# A minibinder at the helix and strand of a Bacteroidota peptidase

A phenylalanine projecting from a helix marked the binding site on the target, a zinc-dependent peptidase from Bacteroidota. All structures and effects on binding described here were computed, and none was tested experimentally.

Target sequence: MEILISSAFVQITFGLNQDCLNIFNNIFVMAAPYSYKQSKDVYKGDVNANTGSINLAWPSVKEGFYIDDDALNLAIHEFSHGILLEHINTTSNSPFFDKRRLKEYNVFAQQKLEKVRAGNNVVFRDYAGTNIMELFAVALETFFEKPSDFATHEPDLYKSICYLLNQNPIKEGSPLIYA

Starting 64-residue binder: NFLIYLFKRAEEIVKKADDAIKKDDDDDDDGFEIVAYYINLKKRTARIIFENKKGKKKERIYNL

This is the structural model for those sequences.
Amino acid sequence: MEILISSAFVQITFGLNQDCLNIFNNIFVMAAPYSYKQSKDVYKGDVNANTGSINLAWPSVKEGFYIDDDALNLAIHEFSHGILLEHINTTSNSPFFDKRRLKEYNVFAQQKLEKVRAGNNVVFRDYAGTNIMELFAVALETFFEKPSDFATHEPDLYKSICYLLNQNPIKEGSPLIYA
Amino acid sequence: NFLIYLFKRAEEIVKKADDAIKKDDDDDDDGFEIVAYYINLKKRTARIIFENKKGKKKERIYNL
Repeated sequence: MEILISSAFVQITFGLNQDCLNIFNNIFVMAAPYSYKQSKDVYKGDVNANTGSINLAWPSVKEGFYIDDDALNLAIHEFSHGILLEHINTTSNSPFFDKRRLKEYNVFAQQKLEKVRAGNNVVFRDYAGTNIMELFAVALETFFEKPSDFATHEPDLYKSICYLLNQNPIKEGSPLIYA
Repeated sequence: NFLIYLFKRAEEIVKKADDAIKKDDDDDDDGFEIVAYYINLKKRTARIIFENKKGKKKERIYNL
């Protein structure tokens, strides 16, 4: 079975009335981890505001366009960054997210960030403690990968993401990209 | 949703181009394989880069 990287974008935006990526409108997919000429760092994915690009390493593309769970989680992570940054930086009257719902999410997200940094982290991988932007990406990974565990351990944060995305993976069956 | 359609069409075109290059590239070089593709949603283009083991590259550009 072949699962396209675009499935991550579709899954995140499925409940939203989104019509544009005007800033982050370049998607670069490479068959191997990559680096920038001026850096020793090797990336599996990033979002580059200077080029307006969402960049992914997808080694499995050489083997017939299949995507494994690690590549899917990476795609959700980087598209989450791209979508949130598009929302923050857009001058459009059609943003991705409802402002009130995003504000409510941010209250619970900040509380979770404090818990993760204090060593009281359940359900999220530790990378979520890096900063609030990375917490958003990890939260969306967890929301789609293990929604029941998420809701059990962080019910308020889970509910706030249900409102934000207009989706509930627990009640709507398996997420599109993990079915 | 037009953006979702455009994105899916781009990936569909990339897959078809990959299939085509594998069938039709045996003239003078060993098998080409995809090493990158670039989707520009604003310009509505897909640019696909192939490379063989000798380091020779081919590029295909499609309108979405």

The binder's helix lay against that residue, target Phe9, and extended toward target Phe65. A binder strand paired with the target strand running from Asn26 to Met30. Each mutant was compared with the baseline, the best design up to that point.

## The paired strand and neighboring helix

The first mutant had isoleucine in place of Val35, which made a backbone hydrogen bond to target Ala31, and serine in place of Tyr38, which rested on target Phe28. With these replacements, the binder was predicted to bind more avidly, and it became the baseline. Both contacts survived, leaving the gain without an evident explanation.

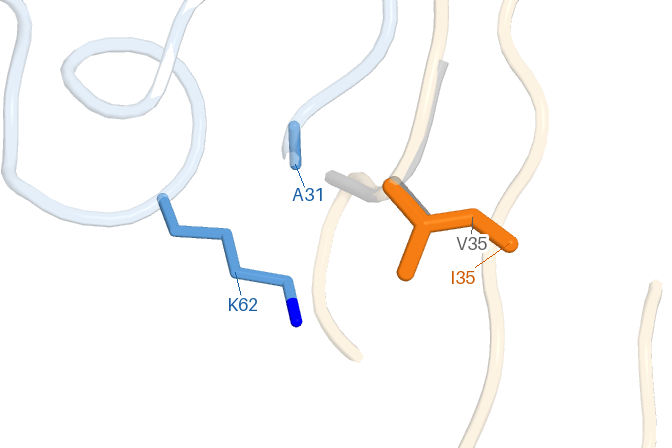
Isoleucine in place of Val35 near target Ala31 and Lys62, with the old side chain gray, the new one orange and target residues blue. In every panel, a dashed line is a polar contact in that particular model; the description keeps to bonds found in a majority of the models.

Leucine in place of Ile4, which touched target Phe9 and Val10, was paired with glycine in place of Ala36, which touched target Met30. Carrying both, the binder was probably weaker than the baseline, according to the model. Leucine kept only target Val10, and glycine scarcely reached the target. Glycine also favors strands poorly, which may have contributed.

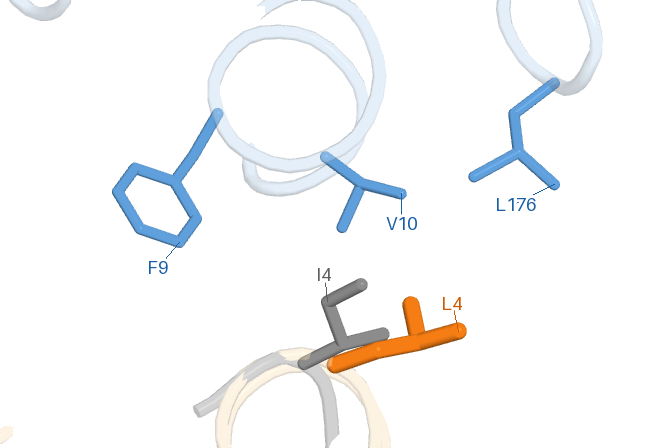
Leucine in place of Ile4, with target Phe9, Val10 and Leu176.

Lysine in place of Ile4 was combined with threonine in place of Val14, which lay against target Phe65. For this mutant, predicted binding strength shrank sharply. No reliable bound arrangement emerged. A charge beside target Phe9 and Val10, or a hydroxyl against target Phe65, could have been costly to shield from water.

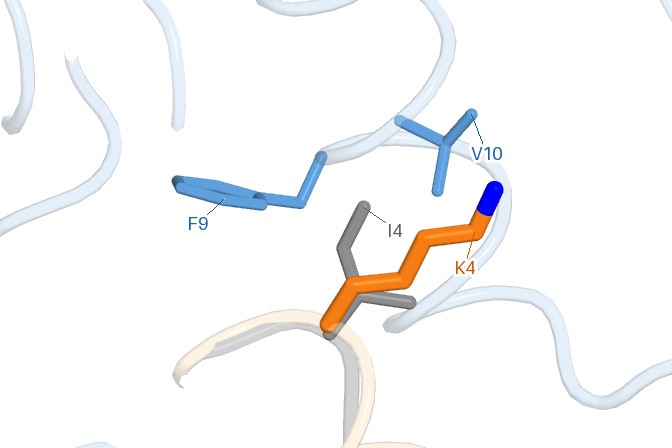
Lysine in place of Ile4, overlaid on the earlier design's pose, with target Phe9 and Val10.

Isoleucine in place of Phe7, which contacted target Ser6, Phe9, Ile27 and Phe79, came with histidine in place of Ser38, beside target Phe28. This pair was judged a major winner for predicted binding and was carried forward. Ile7 gave up target Phe79 but gained target Ile5, while His38 kept target Phe28 and hydrogen-bonded to target Asn26. A more compact hydrophobic group may have seated the helix better, and histidine offered both a ring and a polar partner, but their contributions were not separated.

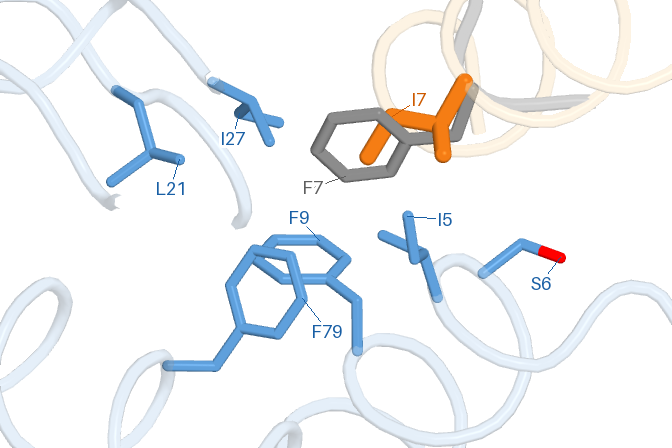
Isoleucine in place of Phe7, with target Ile5, Ser6, Phe9, Leu21, Ile27 and Phe79.

One mutant combined threonine in place of Ile4, tyrosine in place of Phe32, valine in place of Ile35 and aspartate in place of Asn40. The old residues had, respectively, touched target Phe9 and Val10, made no stable contact, bonded to target Ala31 and bonded to target Asn26. With all four, the binder was expected to bind much as before, and the baseline stood. Thr4 lost target Phe9 and Asp40 lost its hydrogen bond, though binder Leu3 and Val14 gained contacts. The tolerated return to valine hinted that the first mutant's gain came from position 38.

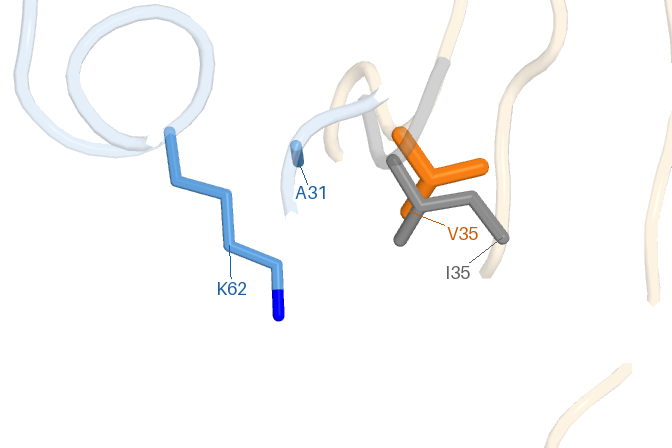
Valine in place of Ile35, with target Ala31 and Lys62.

## The helix face and strand backbone

Alanine in place of Ile4, over target Phe9 and Val10, accompanied leucine in place of Lys8, which touched target Ser6. Carrying these, the binder was predicted to be no different from the baseline. Ala4 retained target Phe9, Leu8 only grazed the target, and binder Asn1 gained a hydrogen bond to target Thr13. Position 4 apparently did not require bulk.

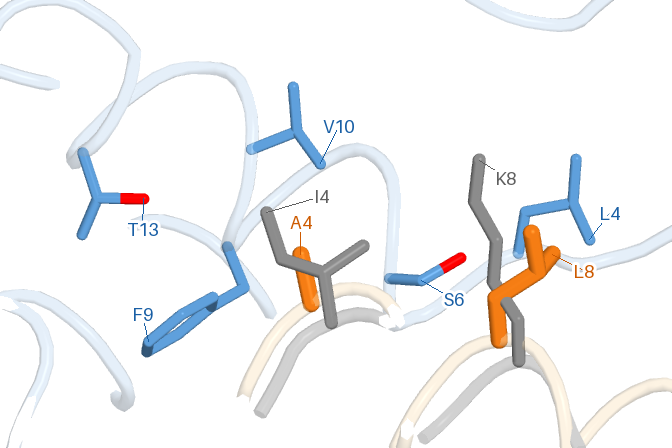
Alanine in place of Ile4 and leucine in place of Lys8, with target Leu4, Ser6, Phe9, Val10 and Thr13.

Serine in place of Glu11 was tested with glutamine in place of Ile39. Glu11 had hydrogen-bonded to target Ser6 and the backbone of target Ile5 and Ser6, while Ile39 had paired with and leaned on target Ile27. For this mutant, computed binding strength fell steeply, and the model could not place the binder confidently. Serine was probably too short to replace the carboxylate's bonds, and glutamine brought polarity to a hydrophobic contact. Either could have been responsible.

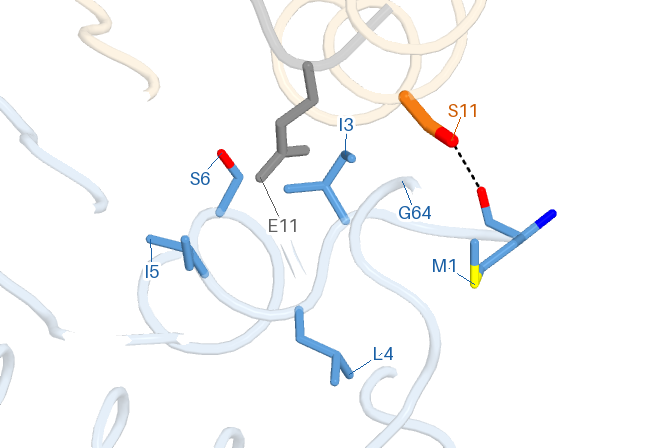
Serine in place of Glu11, with target Ile3, Leu4, Ile5 and Ser6.

Glutamate in place of Lys8, beside target Ser6, was joined by threonine in place of Ile35, opposite target Ala31. The combination was rated neutral for predicted binding and was not retained. Glu8 made only glancing contact, and Thr35 preserved the backbone bond. Tolerance of charge reversal suggested that position 8 was peripheral.

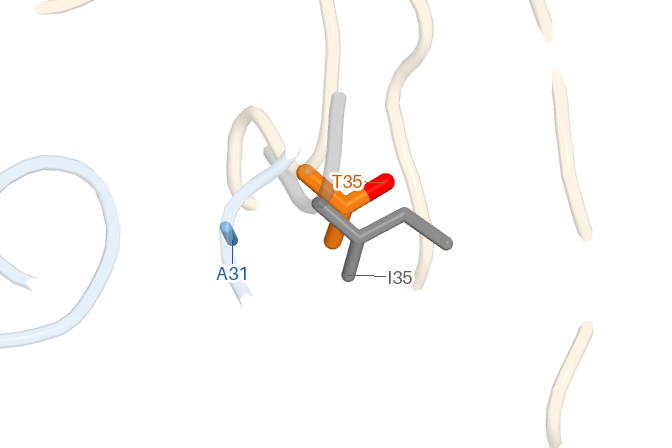
Threonine in place of Ile35, with target Ala31.

Alanine in place of Ile35 came with methionine in place of Leu41, which touched target Leu21 and bonded to the backbone of target Asn25. With these, the binder was modeled as binding less avidly. Both backbone bonds persisted and Met41 added target Ile27, although binder Lys8 lost target Ser6. The contacts gave no clear cause. Alanine lacks the strand-favoring β-branch of isoleucine, valine and threonine, and methionine is more flexible than leucine.

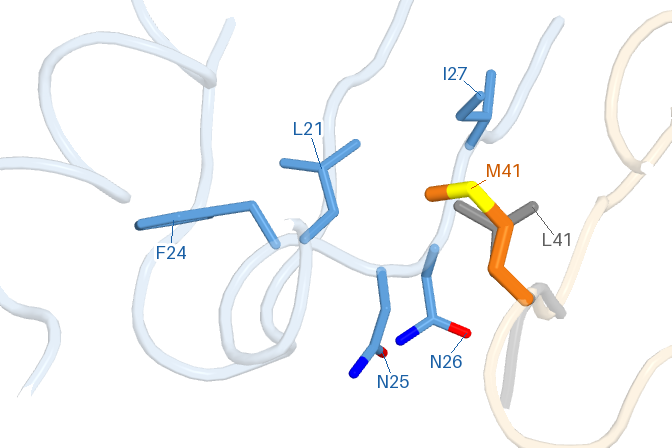
Methionine in place of Leu41, with target Leu21, Phe24, Asn25, Asn26 and Ile27.

## The helix ends and strand side chains

Serine in place of Lys15, which had no consistent contact, was paired with arginine in place of Lys22, which brushed target Glu63. Carrying them, the binder was expected to match the baseline, which was kept. The new side chains only skimmed target Phe65 and Gly64, respectively, probably too lightly to matter.

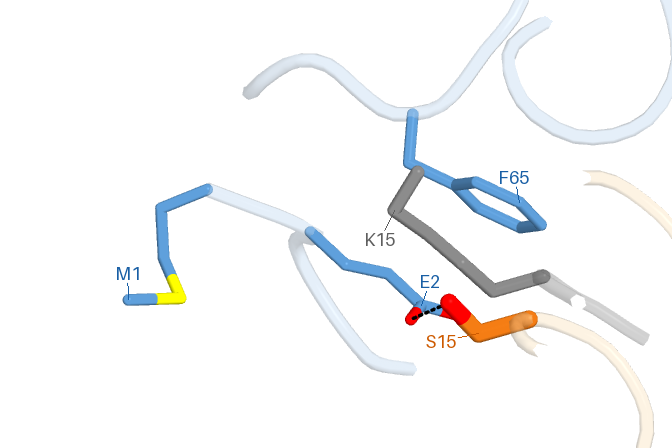
Serine in place of Lys15, with target Met1, Glu2 and Phe65.

Another mutant had threonine in place of Leu3, methionine in place of Lys15, lysine in place of Asp24 and methionine in place of Ala36. Leu3 had touched target Phe9 and Leu21, and Ala36 target Met30, while the other two lacked stable contacts. For this mutant, predicted binding strength grew, and it became the baseline. Thr3 kept both neighbors and hydrogen-bonded to the backbone of target Asp19. Met15 reached target Leu4 and Phe65, Met36 stayed on target Met30, and Lys24 remained unengaged. The new bond and hydrophobic contacts plausibly secured the helix at two separated points, though no replacement was isolated.

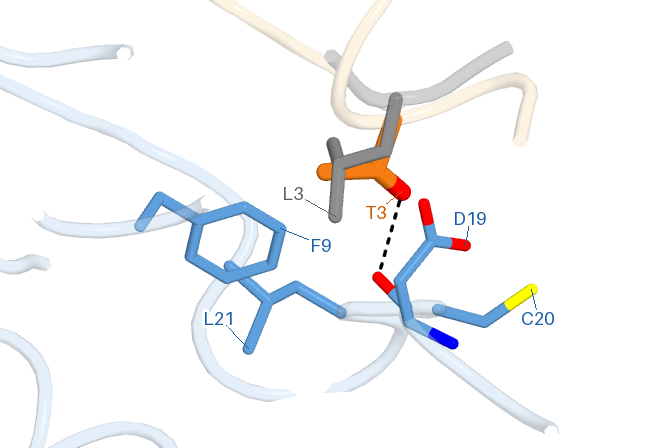
Threonine in place of Leu3, with target Phe9, Asp19, Cys20 and Leu21.

Phenylalanine in place of Ile39, paired with target Ile27, accompanied glutamine in place of Asn40, bonded to target Asn26. This combination was judged a loser for predicted binding. Both hydrogen bonds remained and each larger side chain added contact with its partner, so lost contacts did not explain the decline. The extra bulk may have fitted poorly.

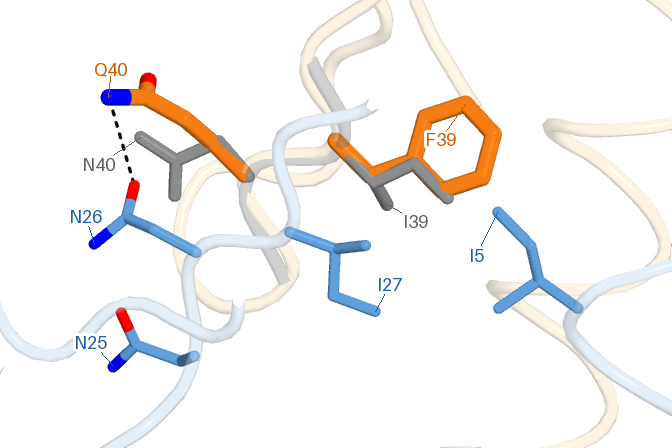
Phenylalanine in place of Ile39 and glutamine in place of Asn40, with target Ile5, Asn25, Asn26 and Ile27.

Threonine in place of Ile4, which now touched target Phe9, Val10 and Asp19, recurred with aspartate in place of Asn40, the partner of target Asn26. With these two, the binder was predicted to bind about as before, and neither was kept. Thr4 held only target Val10, and Asp40 again lost the hydrogen bond, suggesting that the missing interactions contributed little.

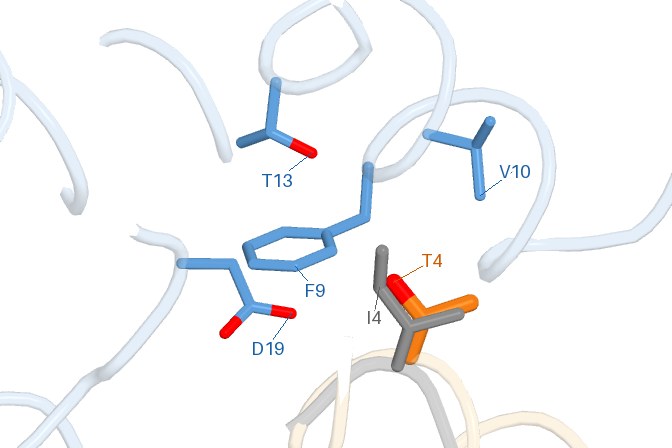
Threonine in place of Ile4, with target Phe9, Val10, Thr13 and Asp19.

Leucine in place of Glu12, which made no lasting contact, was combined with glutamate in place of Asp18, which grazed target Val61, Gly64 and Phe65. Carrying both, the binder was modeled as comparable to the baseline. Leu12 stayed unengaged and Glu18 reached target Phe65. Small losses elsewhere, including binder Ile34 against target Val61, may have offset that contact.

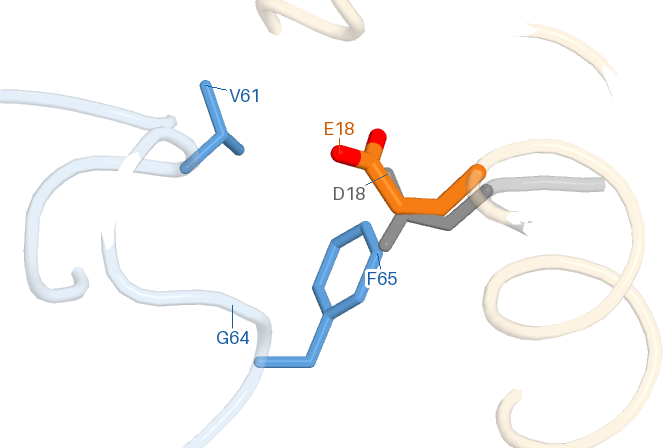
Glutamate in place of Asp18, with target Val61, Gly64 and Phe65.

Isoleucine in place of Thr3, which bonded to target Asp19 and touched target Phe9 and Leu21, came with threonine in place of Tyr37, which lay on target Val29. For this mutant, expected binding strength shrank. Ile3, lacking a hydroxyl, lost the bond and kept only target Phe9. Thr37 retained backbone pairing but lost the side-chain contact, and binder Met15 parted from target Phe65. The result was consistent with a role for either Thr3 or Tyr37.

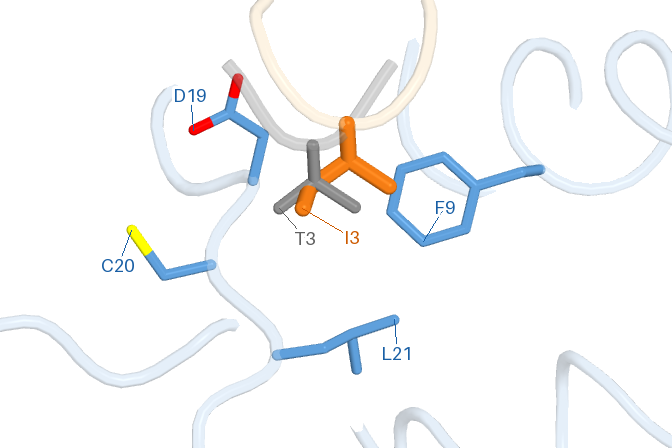
Isoleucine in place of Thr3, with target Phe9, Asp19, Cys20 and Leu21.

Arginine in place of Lys22 was paired with serine in place of Glu33, the old residues having just reached target Gly64 and Lys62, respectively. The pair was rated neutral for predicted binding and was not adopted. Arg22 remained marginal and Ser33 had no stable partner, as might be expected at the rim of an interface.

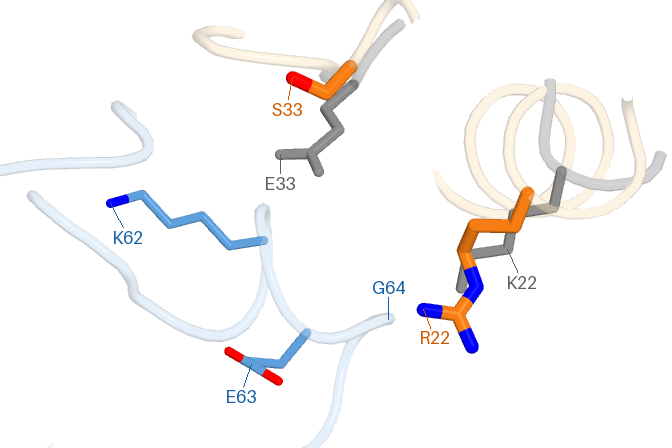
Arginine in place of Lys22 and serine in place of Glu33, with target Lys62, Glu63 and Gly64.

## The interface as a whole

The best design carried Thr3, Ile7, Met15, Lys24, Ile35, Met36 and His38. It had a confidently modeled interface and was predicted to bind far better than the starting binder.

Final sequence: NFTIYLIKRAEEIVMKADDAIKKKDDDDDDGFEIIMYHINLKKRTARIIFENKKGKKKERIYNL

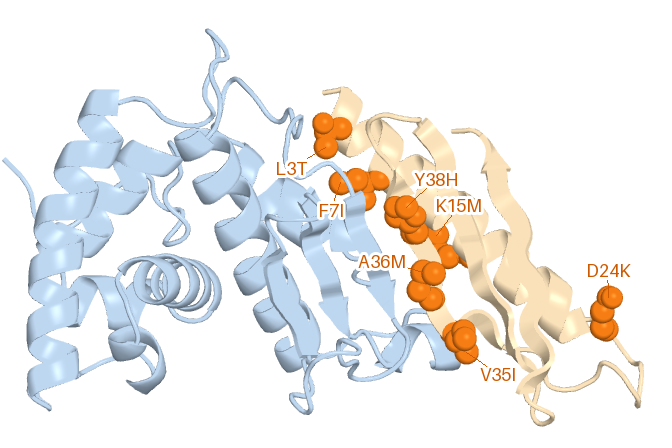
The final complex, with the target pale blue, the binder pale orange and side chains that differ from the start as orange spheres.

Along the binder helix, the predictions favored threonine at position 3 to bond with the target Asp19 backbone, a compact hydrophobic residue at 7 against target Phe9 and Ile27, and glutamate at 11 to bond with target Ile5 and Ser6. Hydrophobic residues at 14 and 15 suited target Phe65.

Along the binder strand, they favored continuous backbone pairing, with a β-branched residue at 35, methionine at 36 over target Met30, tyrosine at 37 over target Val29, histidine at 38 beside target Asn26 and Phe28, isoleucine at 39 and leucine at 41. Binder positions 8, 12, 22, 32 and 33 appeared permissive, and position 4 accepted small uncharged residues.

The predictions argued against glycine in the strand, lysine at 4, polar groups at 14 or 39, extra bulk at 39 and shortening Glu11. Because every mutant combined replacements, each of these preferences remained an inference.